Client: The target is the tRNA/rRNA methyltransferase SpoU type domain-containing protein from the Parcubacteria group.

Target sequence: MINDKAIFLVLHNIRSAHNVGAIFRTADAAGVSKIFLCGITPTPKIQKTSSDLFHDRSINTTSDDGNFNDKIAKTALGAEKIVPWERHKQTWRLLKKLRGDGLRLIALEQTKSSKNIFSHKLPKNRNIVLILGNEVRGLSDKILNSVDDILEIPMHGKKESLNVSVAAGIALYQLKFGKF

Starting minibinder: SELKEAKKELIEAFREFMNDPEVKEIFAKGTLTEEEREIVLQKWQDVDRAELYVEEVKEREKKEEDDDD

The predicted pose of the binder on its target:
Amino acid sequence: MINDKAIFLVLHNIRSAHNVGAIFRTADAAGVSKIFLCGITPTPKIQKTSSDLFHDRSINTTSDDGNFNDKIAKTALGAEKIVPWERHKQTWRLLKKLRGDGLRLIALEQTKSSKNIFSHKLPKNRNIVLILGNEVRGLSDKILNSVDDILEIPMHGKKESLNVSVAAGIALYQLKFGKF
Amino acid sequence: SELKEAKKELIEAFREFMNDPEVKEIFAKGTLTEEEREIVLQKWQDVDRAELYVEEVKEREKKEEDDDD
């Protein structure tokens, strides 16, 4: 059964422009509503965004691309121009705002308290934010203490057994289209 | 529409990936050997190809829209 819930993506300190571009492609294909590029995560070229409920309504008129990395487009193949995105320097401030907006915050990370994403049940119509962390260091305790759920792909680990863009794809499709 | 069908194929590719007996066995173990990681990545290629097809259809439809007017 296809679920119509809105899913947002937070990319916390993703290092690789290649991974960011691949994640944009996946997000576009799955119908992700917006990607938040946080911390050191590289950004595509700044573009004007159309208004919606969860969009930053400010129009960025500067060409200052401080985290810009043109290699994102190589793997995103146009998706970076379709999926709305915002840059945020401090992930914890963004997460506080998103929780205040009523979104359920879900971290993808293997911890002692994480639950298996394939068996964890979420309400079908609850809007969610999926949060992905640094390829090596993952998500900080500050971020993990701010979320509603910590889910893992069972083979997901500190050694990066799966590329983060593949892990993102599995998690995103499971949360949006999967059956528990 | 062609885009709608492409998205359906993507969802089916993902479901075929998750229902693959070898993938299911690997996920059940909870940690991967290097060989198992390569198996997962190899089988993910079908999903990746379906994603690329979705983007290809979007680009084709955008180009046709521009050419019409």

Consultant: All the structures and binding outcomes here come from computation, not measurement.

Client: Binder Lys7 has no steady partner, while Phe14 rests on target Tyr173 and Gln174. Tell me whether p.Lys7Asn with p.Phe14Leu raises binding.

Consultant: It doesn't; predicted binding falls sharply, with no reliable bound arrangement. Losing the aromatic ring against Tyr173 may matter, though the two swaps can't be separated.

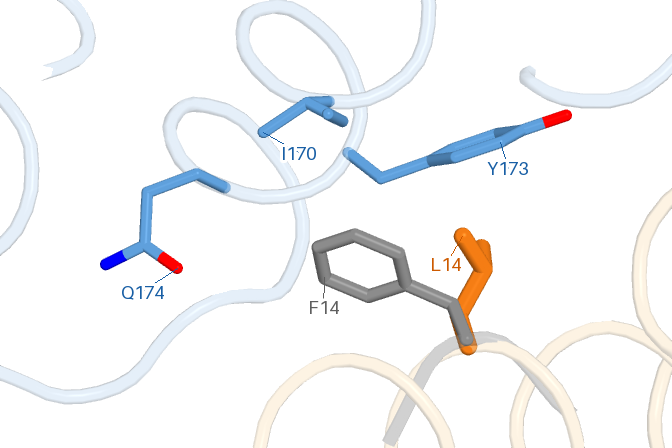
Binder p.Phe14Leu overlaid on the baseline pose near target Tyr173 and Gln174, with the old side chain gray, the new one orange and target residues blue. Dashes in these pictures mark polar contacts in a single prediction; the text counts only contacts that most of the models share.

Client: Binder Thr31 grazes target Pro154, and Trp44 covers target Val166, Gly169, Ile170 and Tyr173. Is p.Thr31Met with p.Trp44Met worth pursuing?

Consultant: No, it is predicted to bind far worse, and its placement is uncertain. A flexible methionine at 44 may cover that hydrophobic helix face less well than a broad ring.

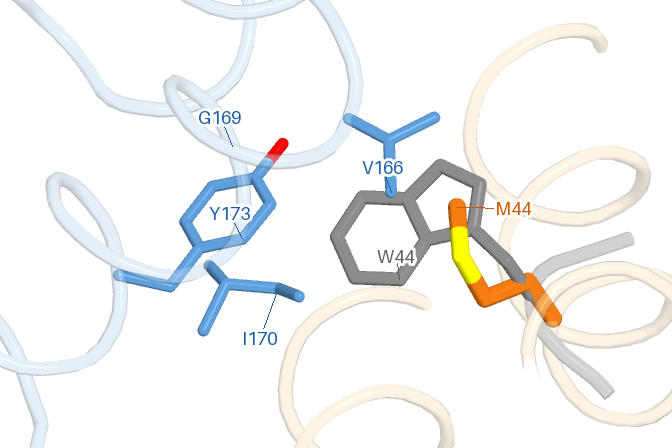
Binder p.Trp44Met overlaid on the baseline pose by target Val166, Gly169, Ile170 and Tyr173.

Client: Binder Leu10 touches target Ala29 and Tyr173, Ile11 meets target Ile2 and Phe177, and Leu32 meets target Met155 and Leu162. After p.Leu10Asp, p.Ile11Val and p.Leu32Phe, how well does it bind?

Consultant: Probably far less well; no convincing complex is predicted. Burying aspartate's charge in a nonpolar contact is one plausible cause.

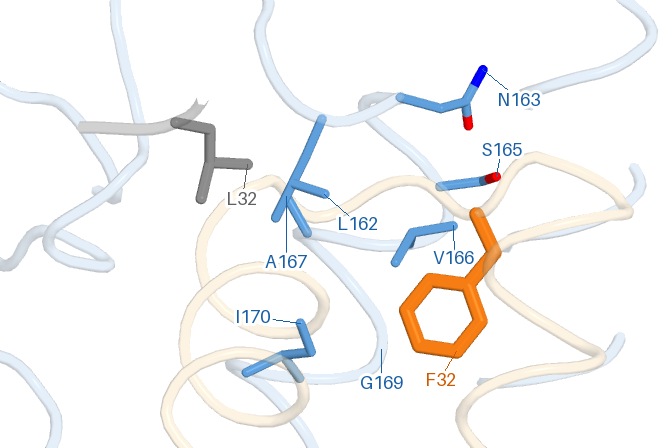
Binder p.Leu32Phe overlaid on the baseline pose, with target Leu162, Asn163 and Val166.

Client: Do p.Lys7Leu, p.Leu10Glu and p.Leu32Lys, replacing that unengaged lysine and the same two interface leucines, cost affinity?

Consultant: Yes, much of the predicted affinity is lost, along with any dependable pose. Both leucines become charged, which probably suits their hydrophobic partners poorly.

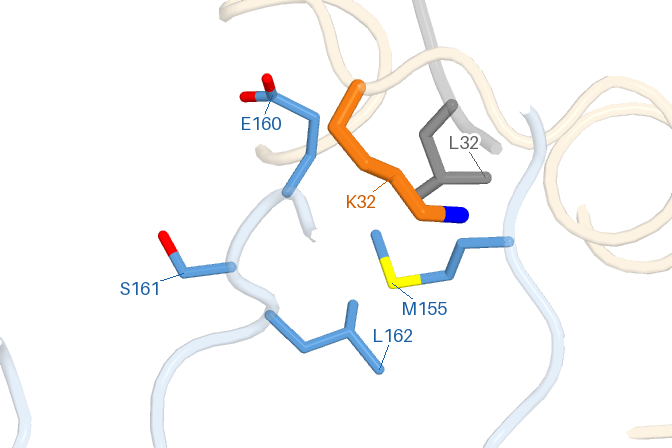
Binder p.Leu32Lys with target Met155, Glu160, Ser161 and Leu162.

Client: Binder Asp48 forms a salt bridge with target Arg25, and Leu10 lies against target Ala29 and Tyr173. Would p.Leu10Ser with p.Asp48Trp be worth keeping?

Consultant: No, modelled binding declines steeply, and the binder can't be placed with confidence. The lost charge pair, tryptophan's bulk or serine's small polar side chain could each contribute.

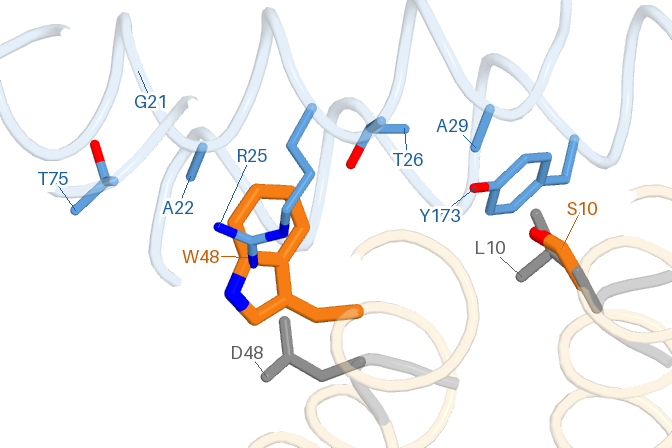
Binder p.Asp48Trp and p.Leu10Ser overlaid on the baseline pose near target Arg25, Ala29 and Tyr173.

Client: Binder Phe27 contacts target Phe118 and Met155, Gly30 brushes target Pro154 and Met155, and Trp44 covers the target helix around Ile170. What do p.Phe27Leu, p.Gly30Ile and p.Trp44Leu do to binding?

Consultant: It becomes much weaker in the prediction, with no trustworthy pose. Two aromatic surfaces shrink and a loop loses glycine's flexibility, so several explanations are possible.

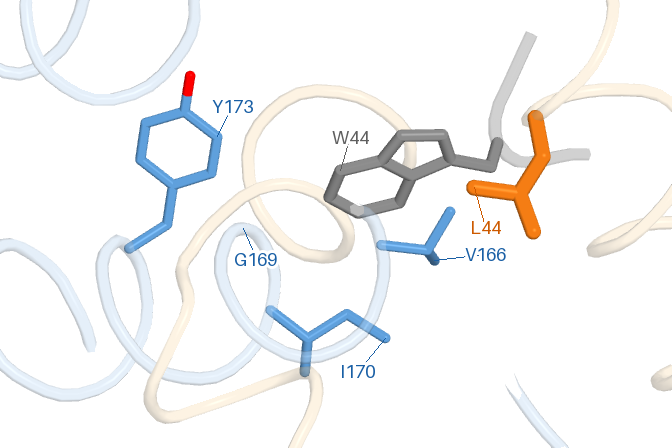
Binder p.Trp44Leu overlaid on the baseline pose by target Val166, Gly169, Ile170 and Tyr173.

Client: Binder Leu52, on the third helix, leans on target Arg25. Does p.Leu52Lys raise binding?

Consultant: It does in the model, and this design becomes the baseline. Lys52 keeps the Arg25 contact and reaches target Leu77, while binder Glu51 also settles against Arg25. The added packing may outweigh having two positive charges close together.

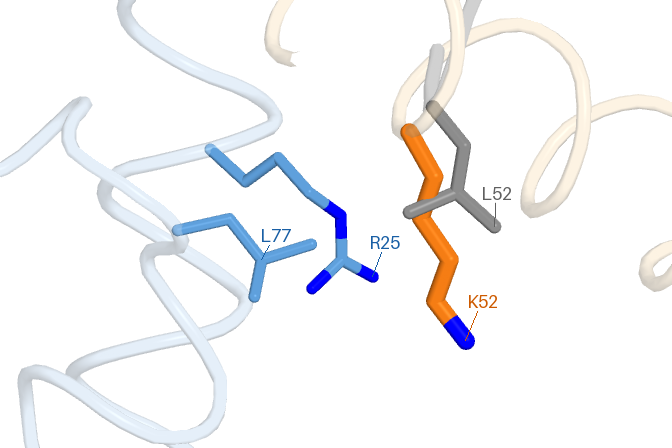
Binder p.Leu52Lys with target Arg25 and Leu77.

Client: Binder Glu55 touches target Arg25 and the similarly negative Asp28. Is p.Glu55Leu worth pursuing?

Consultant: Not for binding; the prediction is about the same, so the baseline stays. Leucine keeps both contacts and adds target Ala29. Relief from Asp28 repulsion may be offset by lost attraction to Arg25.

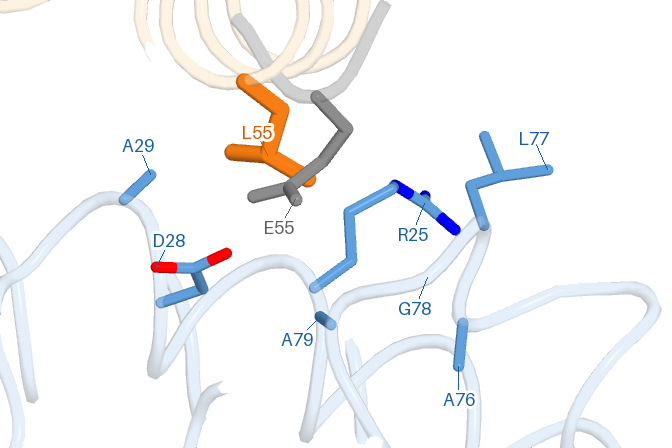
Binder p.Glu55Leu with target Arg25, Asp28 and Ala29.

Client: Binder Arg37 makes a salt bridge to target Glu160 and a hydrogen bond to the Ser161 backbone. How well does it bind after p.Arg37Tyr?

Consultant: Less well, by prediction, so arginine stays. Tyrosine lies against target Met155, Ser161 and Leu162, but that packing apparently can't replace the polar links to this loop.

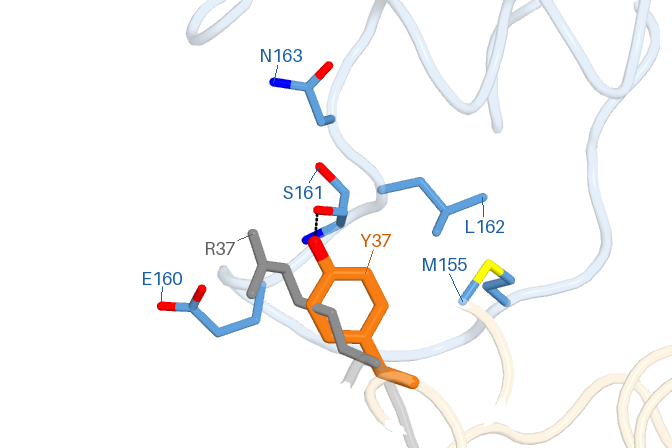
Binder p.Arg37Tyr with target Met155, Glu160, Ser161 and Leu162.

Client: Does p.Arg37His, replacing that same partner of target Glu160, lose affinity?

Consultant: No, computed affinity is roughly preserved, and the baseline is unchanged. Histidine hydrogen-bonds to Glu160 and touches target Leu162. Set beside tyrosine, this suggests that a polar link to Glu160 is what counts.

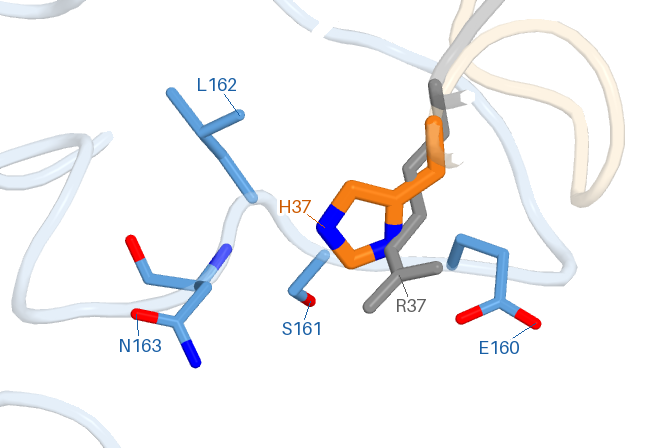
Binder p.Arg37His with target Glu160 and Leu162.

Client: In the baseline, binder Phe27 on the second helix nestles among target Phe118, Ile153 and Met155. Would p.Phe27Leu alone be worth keeping?

Consultant: No, predicted binding declines. Leucine retains only Met155, so the larger ring seems necessary to span this hydrophobic patch.

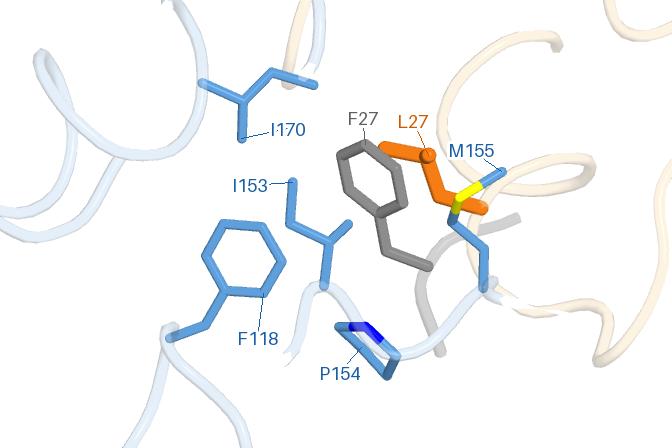
Binder p.Phe27Leu with target Phe118, Ile153 and Met155.

Client: Binder Ile11 touches target Phe177, Leu41 touches target Val166, and Glu59 has no lasting contact. What follows from p.Ile11Val, p.Leu41Glu and p.Glu59Phe?

Consultant: Predicted binding becomes stronger, and all three enter the baseline. Val11 still meets Phe177, Phe59 remains unengaged, and Glu41 trades the Val166 contact for a hydrogen bond to the backbone of target Asn163. A carboxylate is a good acceptor for a backbone amide, which may explain the gain, but no design isolates it.

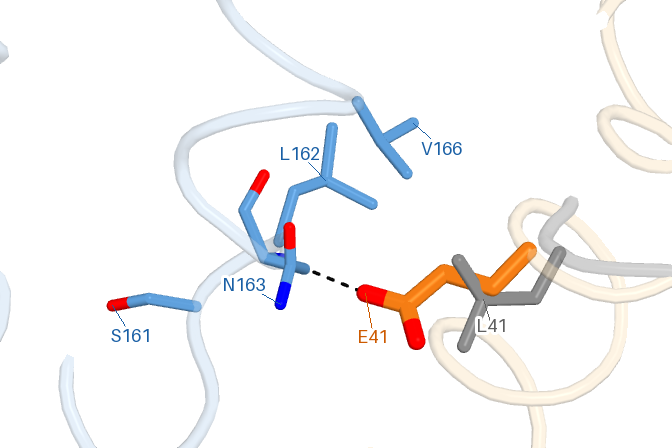
Binder p.Leu41Glu with target Asn163 and Val166.

Client: Binder Met18 rests on target Phe118, Ile26 skims target Pro154, and Lys52 meets target Arg25 and Leu77. Do p.Met18Gln, p.Ile26Asn and p.Lys52Arg raise binding?

Consultant: They don't; they greatly lower it in the model. Gln18 leaves Phe118 to hydrogen-bond with target Gln174, Asn26 has no steady partner, and Arg52 keeps Arg25 but loses Leu77. Binder Gly30 also loses its backbone hydrogen bond with target His156. Reduced nonpolar packing and a looser loop may share the blame.

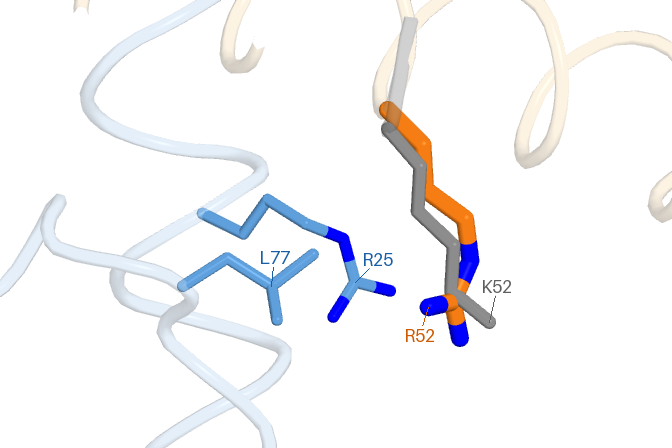
Binder p.Lys52Arg with target Arg25 and Leu77.

Client: Binder Glu51 sits against target Arg25 and Thr26, hydrogen-bonding to the threonine's side chain and backbone. Is p.Glu51Trp worth pursuing?

Consultant: No, it is expected to bind far worse, and no credible pose emerges. Tryptophan probably crowds the site and can't accept glutamate's hydrogen bonds.

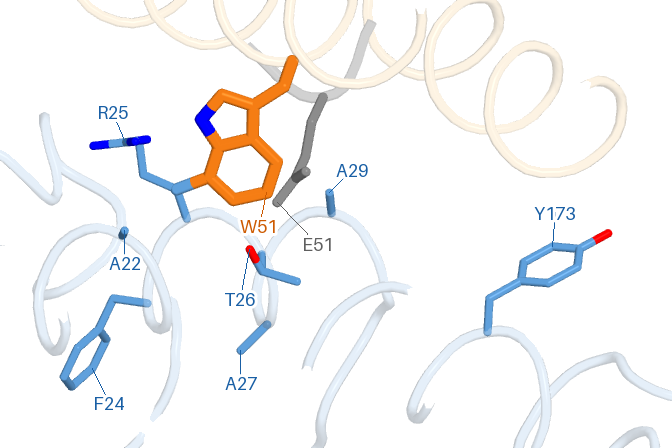
Binder p.Glu51Trp with target Arg25, Thr26 and Tyr173.

Client: Binder Glu34 lies against the like-charged target Glu160, Glu51 bonds to target Thr26, and Lys58 pairs with target Asp28. How does it bind after p.Glu34Gln, p.Glu51Leu and p.Lys58Gln?

Consultant: Much less well, the prediction suggests. Gln34 disengages, Leu51 touches Thr26 without hydrogen bonds, and Gln58 replaces the salt bridge with a hydrogen bond. Losing Glu51's polar grip would fit the tryptophan result, though the other swaps may contribute.

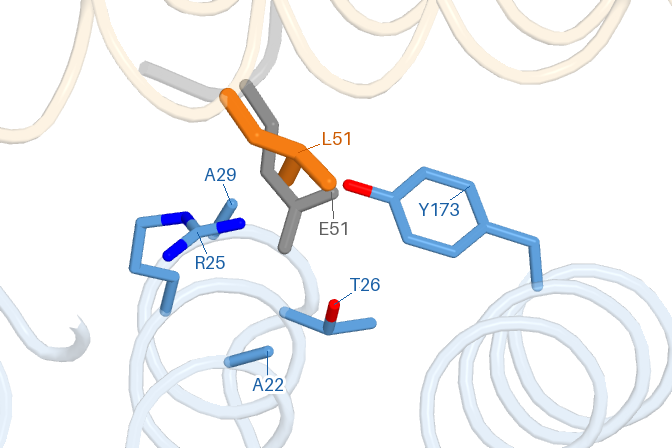
Binder p.Glu51Leu with target Arg25, Thr26 and Tyr173.

Client: Binder Phe14 meets target Tyr173 and Gln174, Leu32 lines the target loop at Met155 and Glu160 through Leu162, and Glu51 holds target Thr26. Do p.Phe14His, p.Leu32Phe and p.Glu51Lys cost affinity?

Consultant: Yes, the computed loss is large, leaving no reliable contacts to inspect. Putting a positive lysine beside target Arg25 is one suspect, and disturbed packing at 14 or 32 is another.

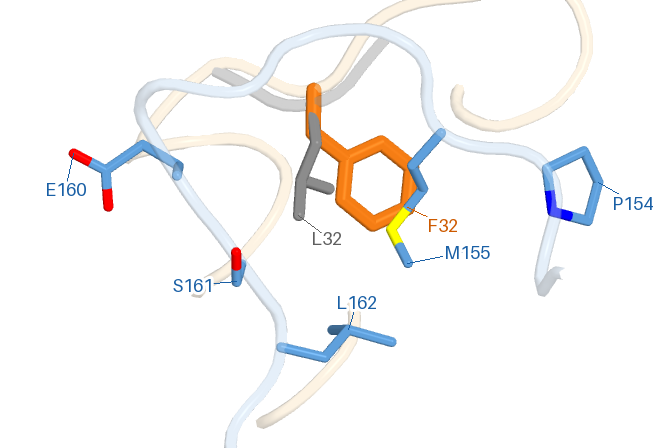
Binder p.Leu32Phe overlaid on the baseline pose near target Met155, Glu160 and Leu162.

Client: Binder Arg15 has no stable partner, Met18 touches target Phe118, and Asp48 pairs with target Arg25. Would p.Arg15Ala, p.Met18Phe and p.Asp48Glu be worth keeping?

Consultant: No, predicted binding declines severely. Ala15 stays unengaged and Glu48 keeps the salt bridge, but Phe18 moves to target Phe180. Binder Val11, Phe14 and Gly30 lose their contacts with target Phe177, Gln174 and His156, respectively. Perhaps the bulkier ring displaces the first helix.

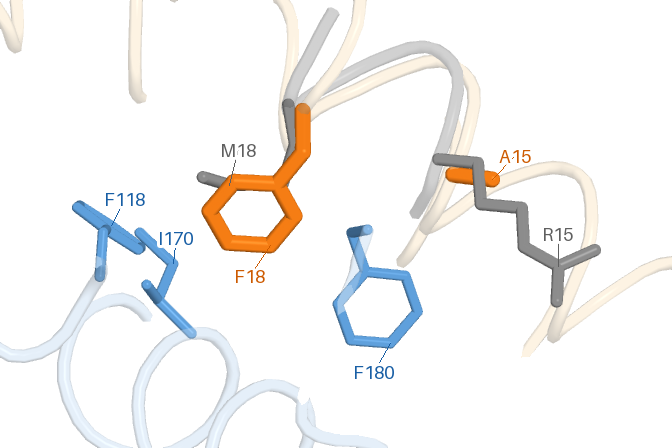
Binder p.Met18Phe and p.Arg15Ala with target Phe118, Ile170 and Phe180.

Client: Binder Arg15 is still unengaged, and Trp44 covers target Val166, Gly169, Ile170 and Tyr173. What consequence do p.Arg15His and p.Trp44Phe have?

Consultant: Modelled binding becomes stronger, and both are kept. His15 hydrogen-bonds to the backbone of target Phe177, while Phe44 retains tryptophan's partners. A smaller aromatic ring appears sufficient over the flat spot that Gly169 offers, but either swap could supply the gain.

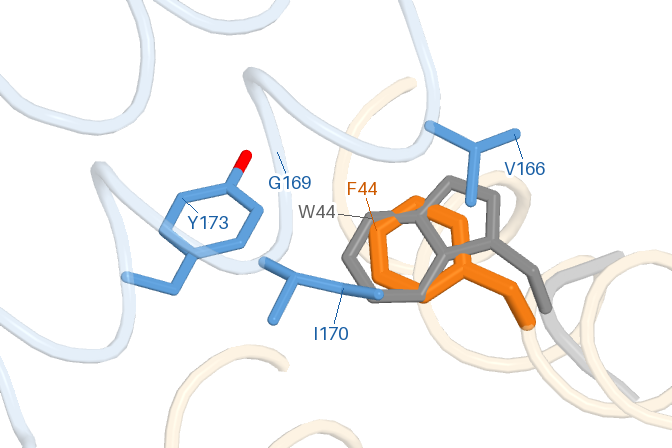
Binder p.Trp44Phe with target Val166, Gly169, Ile170 and Tyr173.

Client: Which design is best overall?

Consultant: The one carrying p.Ile11Val, p.Arg15His, p.Leu41Glu, p.Trp44Phe, p.Leu52Lys and p.Glu59Phe. It is predicted to bind far better than the start, with a confidently modelled interface.

Final sequence: SELKEAKKELVEAFHEFMNDPEVKEIFAKGTLTEEEREIVEQKFQDVDRAEKYVEEVKFREKKEEDDDD

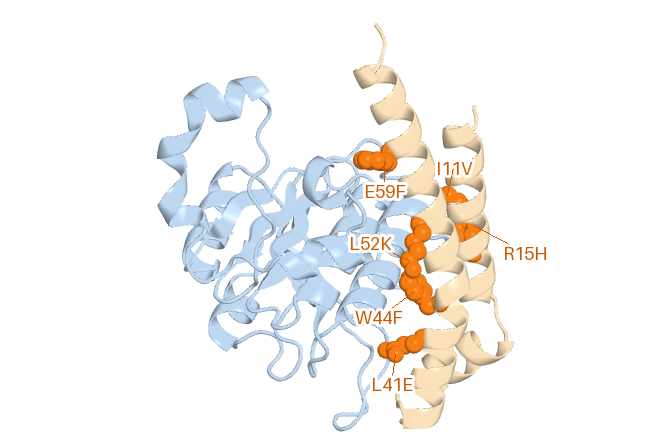
The whole final complex, with the target pale blue, the binder pale orange and side chains that differ from the start as orange spheres.

Client: What does this target want from a binder?

Consultant: The predictions favor a hydrophobic center. Aromatic rings at binder positions 14 and 44, with nonpolar residues at 10 and 11, cover the target helix from Val166 to Phe177. Binder Met18, Phe27 and Leu32 engage the target loops bearing Phe118, Met155 and Leu162. Of these positions, only 27 is tested alone.

Around that center, they favor well-matched polar groups: binder Glu51 for target Thr26, an acid at 48 for target Arg25, Lys58 for target Asp28, and arginine or histidine at 37 for target Glu160. Lysine at 52, reaching target Leu77, helps by itself. Binder His15 and Glu41 bond to the target backbone, though each arrives with other swaps.

They disfavor shrinking Phe27 to leucine, tyrosine at 37 and giving up Glu51. On the less direct evidence of combined swaps, they also argue against polar or charged residues at 10, lysine or phenylalanine at 32, replacing Phe14 or Met18, and a nonaromatic side chain at 44.